An antibody Fv on the F33 loop of a PepSY domain

Start with F33. It is a phenylalanine in a loop of the target, a PepSY domain-containing protein, and it sits between V32 and P34, so this stretch of loop is greasy. Tyrosines Y27 and Y29 lie just before it in the sequence, and two charges, D5 and R25, are also within the binder's reach. A binder here has to cover oil, aromatic rings and charge at once.

The binder is an antibody Fv. H: marks its heavy chain and L: its light chain; a residue without a prefix belongs to the target. Numbering simply runs along each chain. Everything said here about structure and binding is computed, and nothing has been measured at the bench.

Target sequence: MSYVDPDYKTKKAFKEAVTAGIEHRTYSYAGVFPTKQDGHDVIEGPHYPKAHAWYAEVEVSDGVVIKVVA
Starting design, the first incumbent: VH: EVQLQESGPSLVKPSQTLSLTCSVTGDSITRGPNNWIRKFPGNKLEYMGYISHKGGAHYNPSLESRISITRDTSKNQYYLQLNSVTTEDTATYFCARRNIEKNKPYWGQGTTLTVSS VL: QAVVTQESALTTSPGETVTLTCRSSTGAMTDSYTANWVQEKPDHLFTGLIGGTSNRLPGVPARFSGSLIGDKAALTITGAQTEDEAIYFCALGSSFSAVFGGGTKLTVL

Predicted complex (target, then binder):
Amino acid sequence: MSYVDPDYKTKKAFKEAVTAGIEHRTYSYAGVFPTKQDGHDVIEGPHYPKAHAWYAEVEVSDGVVIKVVA
Amino acid sequence: EVQLQESGPSLVKPSQTLSLTCSVTGDSITRGPNNWIRKFPGNKLEYMGYISHKGGAHYNPSLESRISITRDTSKNQYYLQLNSVTTEDTATYFCARRNIEKNKPYWGQGTTLTVSS
Amino acid sequence: QAVVTQESALTTSPGETVTLTCRSSTGAMTDSYTANWVQEKPDHLFTGLIGGTSNRLPGVPARFSGSLIGDKAALTITGAQTEDEAIYFCALGSSFSAVFGGGTKLTVL
């Protein structure tokens, strides 16, 4: 699973931002290792302050979210 | 060139608080997650937690009652505090980080801490 | 709680291909679970090798590759060299943490 910046409070806000063409580079949830650069990944949020309220299945190309699948 | 340097005491007594500093040069701590990792005798690594580029801290559940990770962005430093240490906390402590726009992680050289009565 | 299992030690020779494995106790490695590989050389010299199961990090020699083999993550060194003698850790990420394997000591003779 991976995170994106900015830290969306809802899955809906994240999906709308992706549809609007805002670039989202994924990063690791442990913060040390790079994420999967191509293929299927799962985005979780919010990562701050603590609670994870939503998950989104995405496709990633060259480390960037290109669409939300689920 | 990104560099990370751990600093702090090499010896702490049981029940005391361990405090370590990670000094970062060559990149801002506000550009990616900032981590603490420790290596025990016998080559076991434990991920301790991180402070995000936005200042939110996240901890390994096994340490959550005793750990605090904080930062000072004006000094480009982040910190580890571990309360109520025991001899089982004897380890080499590493800071590690990367910029979220870059895929290369950087590790410090580590600082060895012994907890001994 | 997940346990990440690696071979404790492996021996290879210069020029040979060697594969290190990494298995989680909580399930098979999948696209949603990514393995990361880090190398430790003497005096605590840690170098990231592989992220996202198969992505070679900047500056890492091409002889290092990451993959899934069955239910495990794998690090393959194709044409091992004497400087590859090191400890290799696998790490799995979670929502708040990472879990490291016990490390594989690779000897190159």

The first mutant carries H:P33->S + H:H53->K + H:R98->P + L:S94->V. In the incumbent, H:P33 in CDR-H1 rests against G31, and H:H53 in CDR-H2 hydrogen-bonds to D5 and touches Y27. H:R98 in CDR-H3 covers F33 and hydrogen-bonds to its backbone, while L:S94 in CDR-L3 only grazes Y29. The mutant scores below the incumbent, which stays. The model gives no trustworthy placement for the new side chains. Proline cannot replace arginine's long, charged side chain, which may be part of the loss.

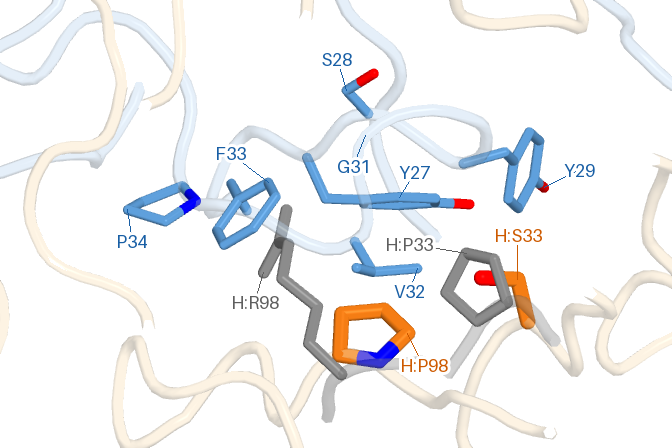
H:R98->P and H:P33->S near Y27, G31, V32, F33 and P34, with the old side chains gray, the new ones orange and the target's residues blue. Only one of the repeated predictions is pictured each time, with dashes for its possible hydrogen bonds; some don't hold up in repeat predictions, and the text doesn't count them.

Next, two CDR-L3 edits: L:G93->E + L:F96->H. The glycine's backbone hydrogen-bonds to Y29, and the phenylalanine lies against H52. Predicted binding is essentially unchanged, and the incumbent is kept. L:E93 now leans on F33, and L:H96 keeps H52 and adds a hydrogen bond to it. Across the interface, though, H:N35 loses G31 and H:H58 loses H47, so gains and losses may cancel.

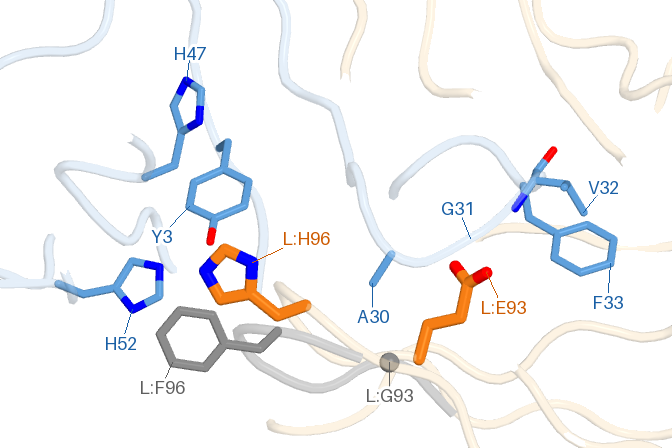
L:F96->H and L:G93->E, drawn with Y3, A30, G31, V32, F33, H47 and H52.

The third mutant is all light chain: L:D31->N + L:N36->S + L:G52->L + L:S97->N. L:D31 forms a salt bridge with K36, L:N36 sits against F33, L:G52 skims P34, T35 and K36, and L:S97 skims Y29. The predicted effect is negative, so the incumbent stands. No reliable pose comes with it. Asparagine has no charge to pair with the lysine, a plausible contributor among four edits.

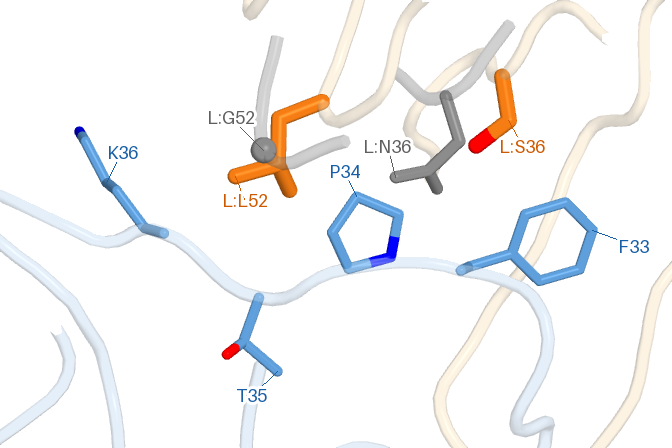
L:G52->L and L:N36->S beside F33, P34, T35 and K36.

Now L:N36->G + L:N55->L, still from the starting design. L:N36 in CDR-L1 covers F33, and L:N55 in CDR-L2 touches Q37. This time predicted affinity is higher, and the mutant becomes the incumbent. L:G36 merely brushes F33, but L:L55 reaches both P34 and Q37, and L:A98 picks up A30. Three hydrogen bonds disappear: H:H58 to H47, H:N103 to Q37 and L:S95 to Y3. Leucine's greasy side chain probably suits P34, though the two edits are not separated.

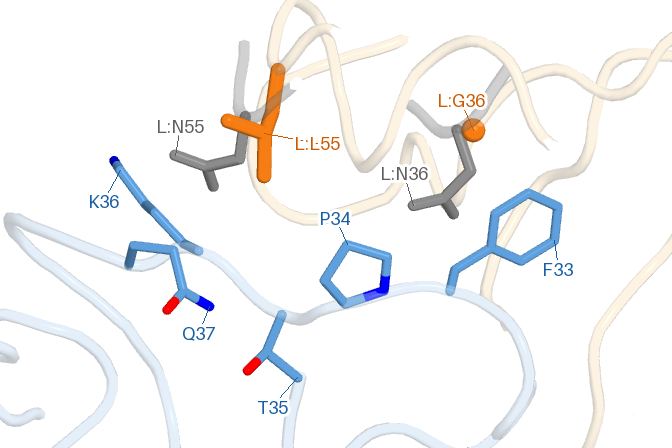
L:N55->L and L:N36->G, with F33, P34, T35, K36 and Q37.

On that new incumbent come H:Y59->W + H:R98->D + L:L57->F + L:F96->Y. H:Y59 in CDR-H2 grazes Y48. H:R98 holds F33 by contact and by a hydrogen bond to its backbone, and also covers P34. L:L57 sits on P34, and L:F96 on H52. The modelled interaction gets much weaker, and the incumbent survives. No dependable pose is available. At H:98 a long positive side chain has become a short negative one, a likely source of trouble.

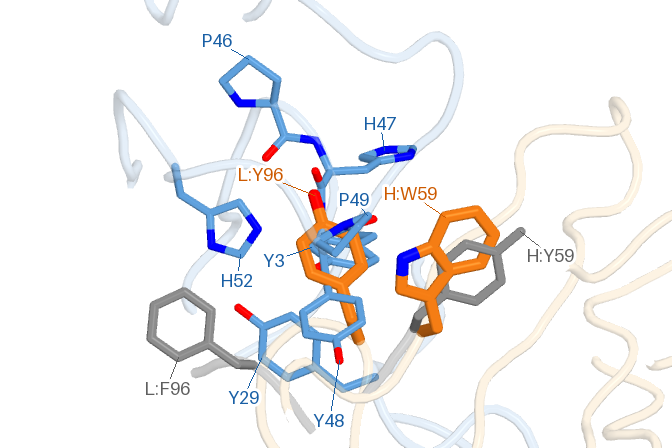
L:F96->Y and H:Y59->W near Y3, Y29, P46, H47, Y48, P49 and H52, with the mutant laid onto the earlier design's pose.

The next mutant stays in CDR-H1: H:P33->N + H:N35->I. H:P33 has no lasting contact in this incumbent, and H:N35 lies against V32. It scores below the incumbent and is set aside. The model does not place the new residues with confidence, so the contacts leave this result unexplained.

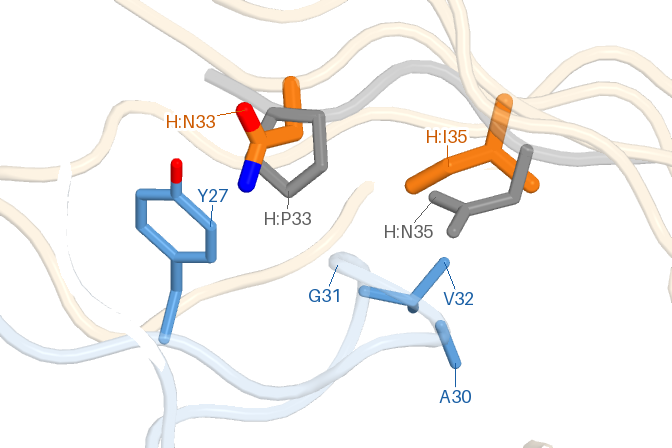
H:N35->I and H:P33->N, shown with Y27, A30, G31 and V32.

Two neighboring glycines change next, L:G51->N + L:G52->N, at the start of CDR-L2. Both just skim P34. Predicted binding is far weaker, and the incumbent remains. Again there is no trusted pose, but each edit adds a side chain where there was none, so crowding against the loop is a fair guess.

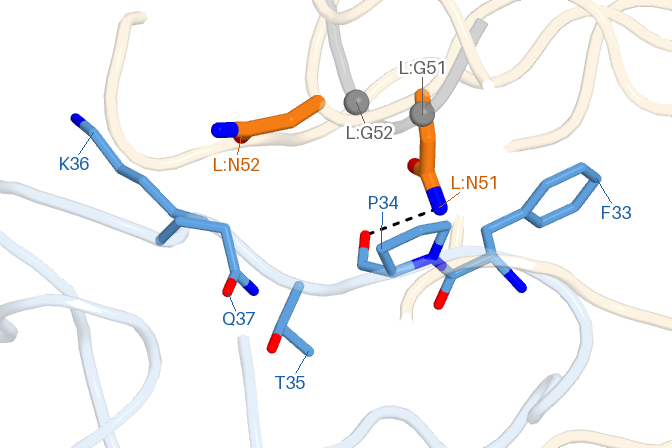
L:G52->N and L:G51->N around F33, P34, T35, K36 and Q37.

The heavy chain takes four edits: H:Y59->K + H:A96->F + H:I100->L + H:N103->G. H:Y59 grazes Y48. The other three sit in CDR-H3, where H:A96 touches V32, H:I100 touches Y27 and H:N103 touches P34. The mutant comes out below the incumbent, which carries on. The pose is uncertain here too. Phenylalanine is far bulkier than alanine and may not fit beside V32, but nothing isolates that edit.

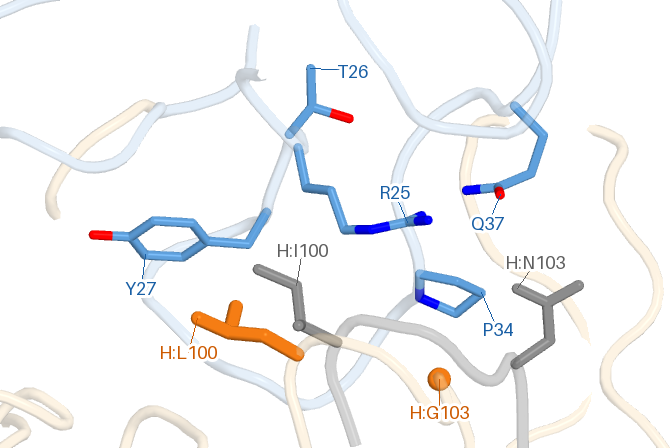
H:I100->L and H:N103->G, with R25, T26, Y27, P34 and Q37.

Now H:N35->D + H:Y50->M + H:I100->L + L:G36->N. H:N35 touches V32, H:Y50 in CDR-H2 covers Y3 and Y29, H:I100 covers Y27, and L:G36 brushes F33. Predicted affinity is higher, and we have a new incumbent. H:D35 hydrogen-bonds to the backbone of G31 and V32, H:M50 moves to Y27, H:L100 lies on R25, and L:N36 is back against F33. H:R98 also gains a hydrogen bond to the backbone of G31. The polar group at H:35 may matter most, but four edits arrive together. H:I100->L also appeared in the previous, losing set, so its effect alone is unknown.

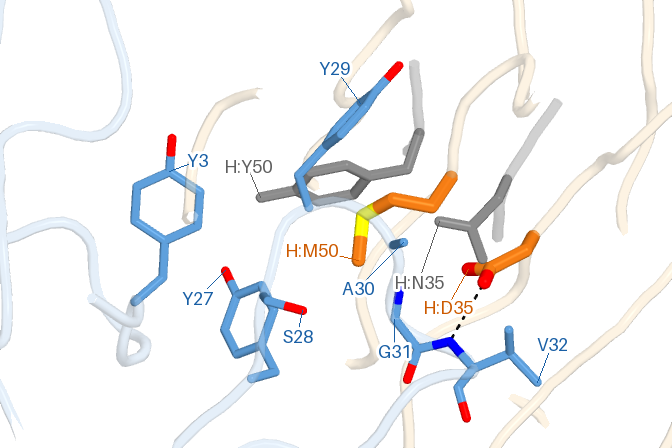
H:N35->D and H:Y50->M beside Y3, Y27, S28, Y29, A30, G31 and V32.

Against this incumbent we try H:Y59->S + H:P105->Y + L:D31->E + L:F96->Y. All four old residues make only glancing contact: H:Y59 with Y29, H:P105 with V32, L:D31 with K36, and L:F96 with Y3 and Y29. The predicted effect is negative, so there is no change of incumbent. Locally, the contacts look richer. H:Y105 covers V32 and P34, and L:Y96 covers Y29 and hydrogen-bonds to H52. Elsewhere H:M50 leaves Y27, H:K54 leaves D5, and H:R98 loses its bond to G31 and ends up near R25. Two positive charges close together could well cost binding.

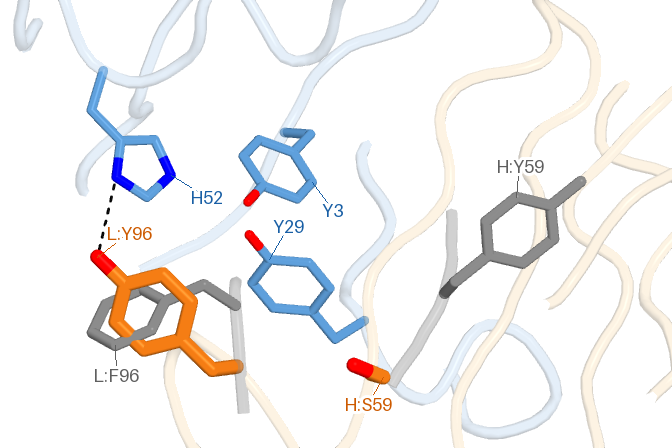
L:F96->Y and H:Y59->S, drawn with Y3, Y29 and H52.

Here is H:R98->H + H:P105->V + H:Y106->G + L:A98->R. H:R98 hydrogen-bonds to the backbone of G31 and covers V32, F33 and P34. H:P105 and H:Y106 graze V32, and L:A98 touches Y29. It scores far below the incumbent, which holds. H:H98 keeps G31 and P34 but loses the hydrogen bond, V32 and F33. H:V105 reaches V32 and P34, H:G106 touches nothing lasting, and L:R98 swings to F33. H:M50 and H:K54 again lose Y27 and D5. Histidine is shorter than arginine, which probably explains part of the drop.

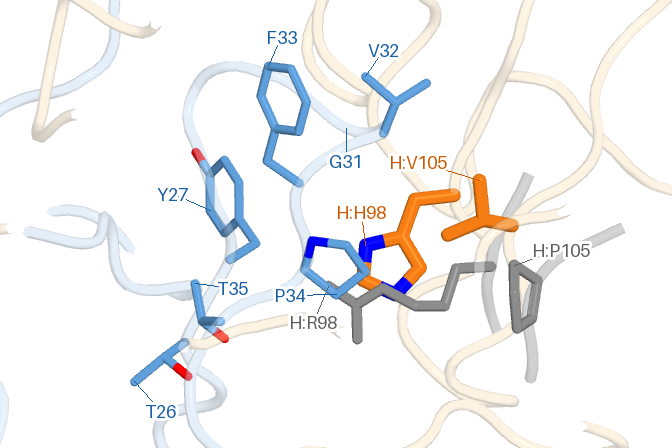
H:R98->H and H:P105->V near T26, Y27, G31, V32, F33, P34 and T35.

The next set is H:D35->Y + H:R98->S + L:G51->M + L:G52->Y. H:D35 holds the backbone of G31 and V32, H:R98 covers the loop from V32 to P34 and bonds to G31, and the two glycines skim P34. The modelled interaction gets much weaker, and the incumbent stays put. No pose can be relied on. Three small residues have become large ones, so a clash is likely, though which one matters is open.

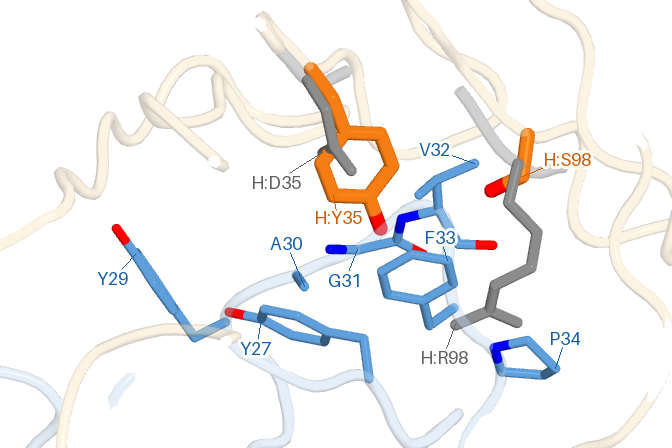
H:D35->Y and H:R98->S, with the mutant laid onto the earlier design's pose, beside Y27, Y29, A30, G31, V32, F33 and P34.

Two lysines follow, H:H53->K + H:E101->K. H:H53 touches D5 and Y27, and H:E101 in CDR-H3 lies along R25. Predicted binding is weaker, and the incumbent is retained. H:K53 does form a salt bridge with D5, but it gives up Y27, and H:K54 drops its own contact with D5. H:K101 still lies along R25, now with like charge facing like, a reasonable suspect.

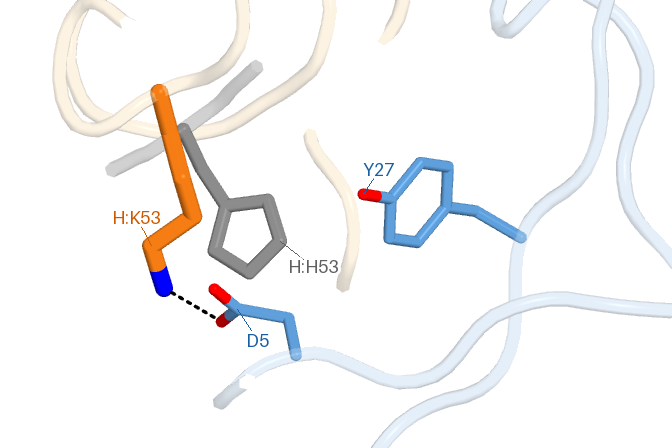
H:H53->K with D5 and Y27.

Now H:D35->N + H:P105->S + L:S95->N + L:F96->H. H:D35 makes the two backbone hydrogen bonds, and H:P105 grazes V32. L:S95 touches M1, S2 and Y3 and hydrogen-bonds to E44, while L:F96 grazes Y3 and Y29. This mutant scores far above the incumbent and replaces it. H:N35 keeps every contact of the aspartate. H:S105 hydrogen-bonds to the backbone of V32, and L:H96 settles on Y48. L:N95 is left only brushing Y29. H:P33 gains Y27, H:I37 gains V32, and H:Y47 bonds to the backbone of G31. Asparagine keeps the hydrogen bonds without the charge, which may help; the edits are not separated.

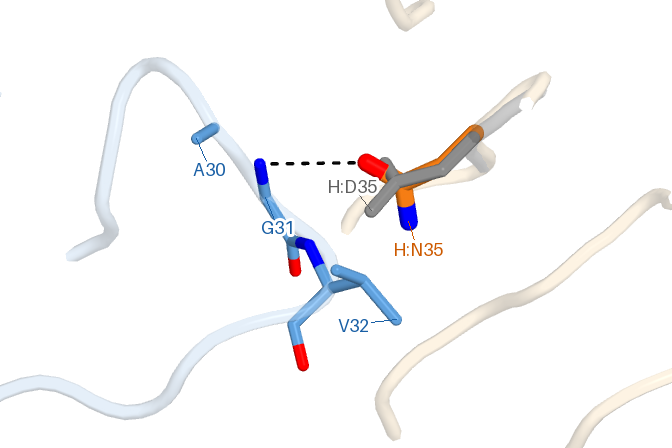
H:D35->N, with A30, G31 and V32.

On this incumbent we place H:N35->V + H:K54->I + H:L100->K + L:N95->G. H:N35 bonds to G31 and V32, H:K54 touches D5, H:L100 covers R25 and Y27, and L:N95 brushes Y29. Predicted affinity is far lower, and the incumbent is unchanged. The whole pose shifts. H:V35 keeps only G31, H:I54 lands on D7, H47 and Y48, H:K100 gains a salt bridge with D5, and L:G95 touches nothing lasting. Valine's side chain cannot hydrogen-bond, so losing that anchor is a likely factor.

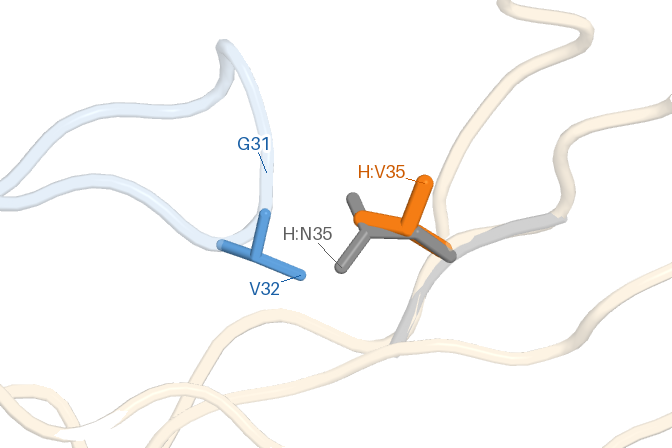
H:N35->V beside G31 and V32, with the old binder laid onto the new pose.

Then H:M50->Y + H:H53->K + L:S32->F + L:N95->S. H:M50 covers Y27, H:H53 touches D5 and Y27, L:S32 in CDR-L1 has no lasting contact, and L:N95 brushes Y29. The mutant lands far below the incumbent, which stays. The pose moves again. H:Y50 turns to Y29, H:K53 pairs with D5, and L:F32 and L:S95 both settle on M1. Meanwhile H:N35 loses its bond to V32, and H:P33 and H:I37 lose their contacts. New contacts at the target's first residue probably do not repay those losses.

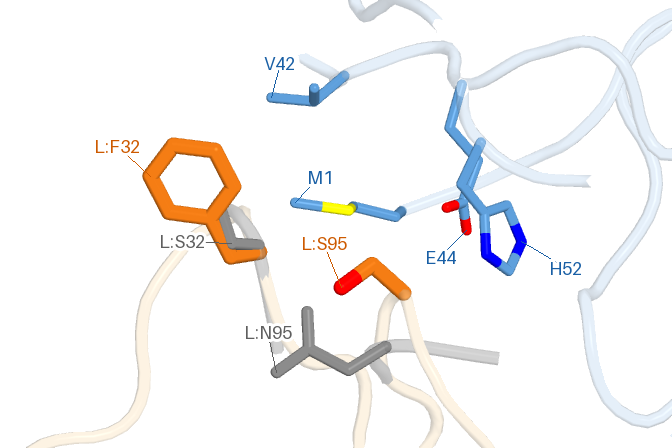
L:N95->S and L:S32->F near M1, V42, E44 and H52, with the old binder laid onto the new pose.

That closes the series. The overall best is the mutant that brought in H:N35, H:S105, L:N95 and L:H96, and its predicted binding is far stronger than the starting design's.

Final design: VH: EVQLQESGPSLVKPSQTLSLTCSVTGDSITRGPNNWIRKFPGNKLEYMGMISHKGGAHYNPSLESRISITRDTSKNQYYLQLNSVTTEDTATYFCARRNLEKNKSYWGQGTTLTVSS VL: QAVVTQESALTTSPGETVTLTCRSSTGAMTDSYTANWVQEKPDHLFTGLIGGTSLRLPGVPARFSGSLIGDKAALTITGAQTEDEAIYFCALGSNHSAVFGGGTKLTVL

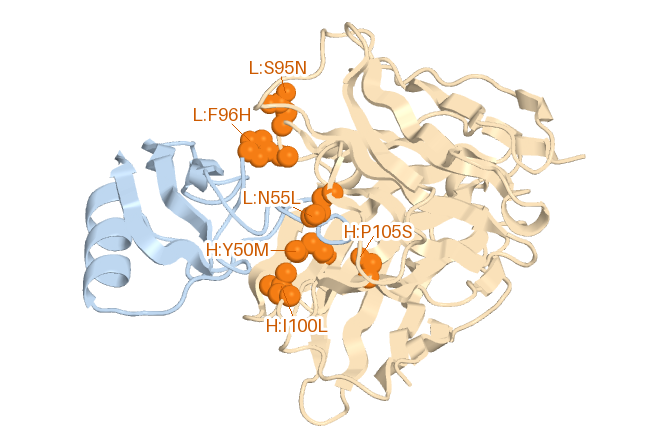
The whole final complex, with the target pale blue, the binder pale orange, and the side chains that differ from the start as orange spheres.

So what does this target want, as far as the predictions go? At H:35 they favor a small polar side chain that can hydrogen-bond to the backbone of G31 and V32. Asparagine and aspartate both do so in improved designs, while isoleucine, tyrosine and valine appear only in losing sets. At H:98 they favor arginine, long enough to cover V32, F33 and P34. Proline, aspartate, histidine and serine all came with losses, though never alone.

Around Y27, the best design has H:M50 and H:L100, and histidine at H:53. Lysine at H:53 lost every time, even when it paired with D5, but always in company. Near R25, the glutamate at H:101 looks worth keeping, and added positive charge is a risk. At H:105, serine reaches the backbone of V32 in the best design, whereas tyrosine and valine came with losses.

On the light chain, leucine at L:55 and L:57 suits P34. L:36 tolerates glycine or asparagine across improved designs. Histidine at L:96 appears in the best design, while tyrosine lost twice. The clearest warning is at L:51 and L:52: keep the glycines, because changing just that pair cost a great deal. Beyond that, avoid bulk beside the loop, and avoid buying a contact at the edge with one at G31 or V32.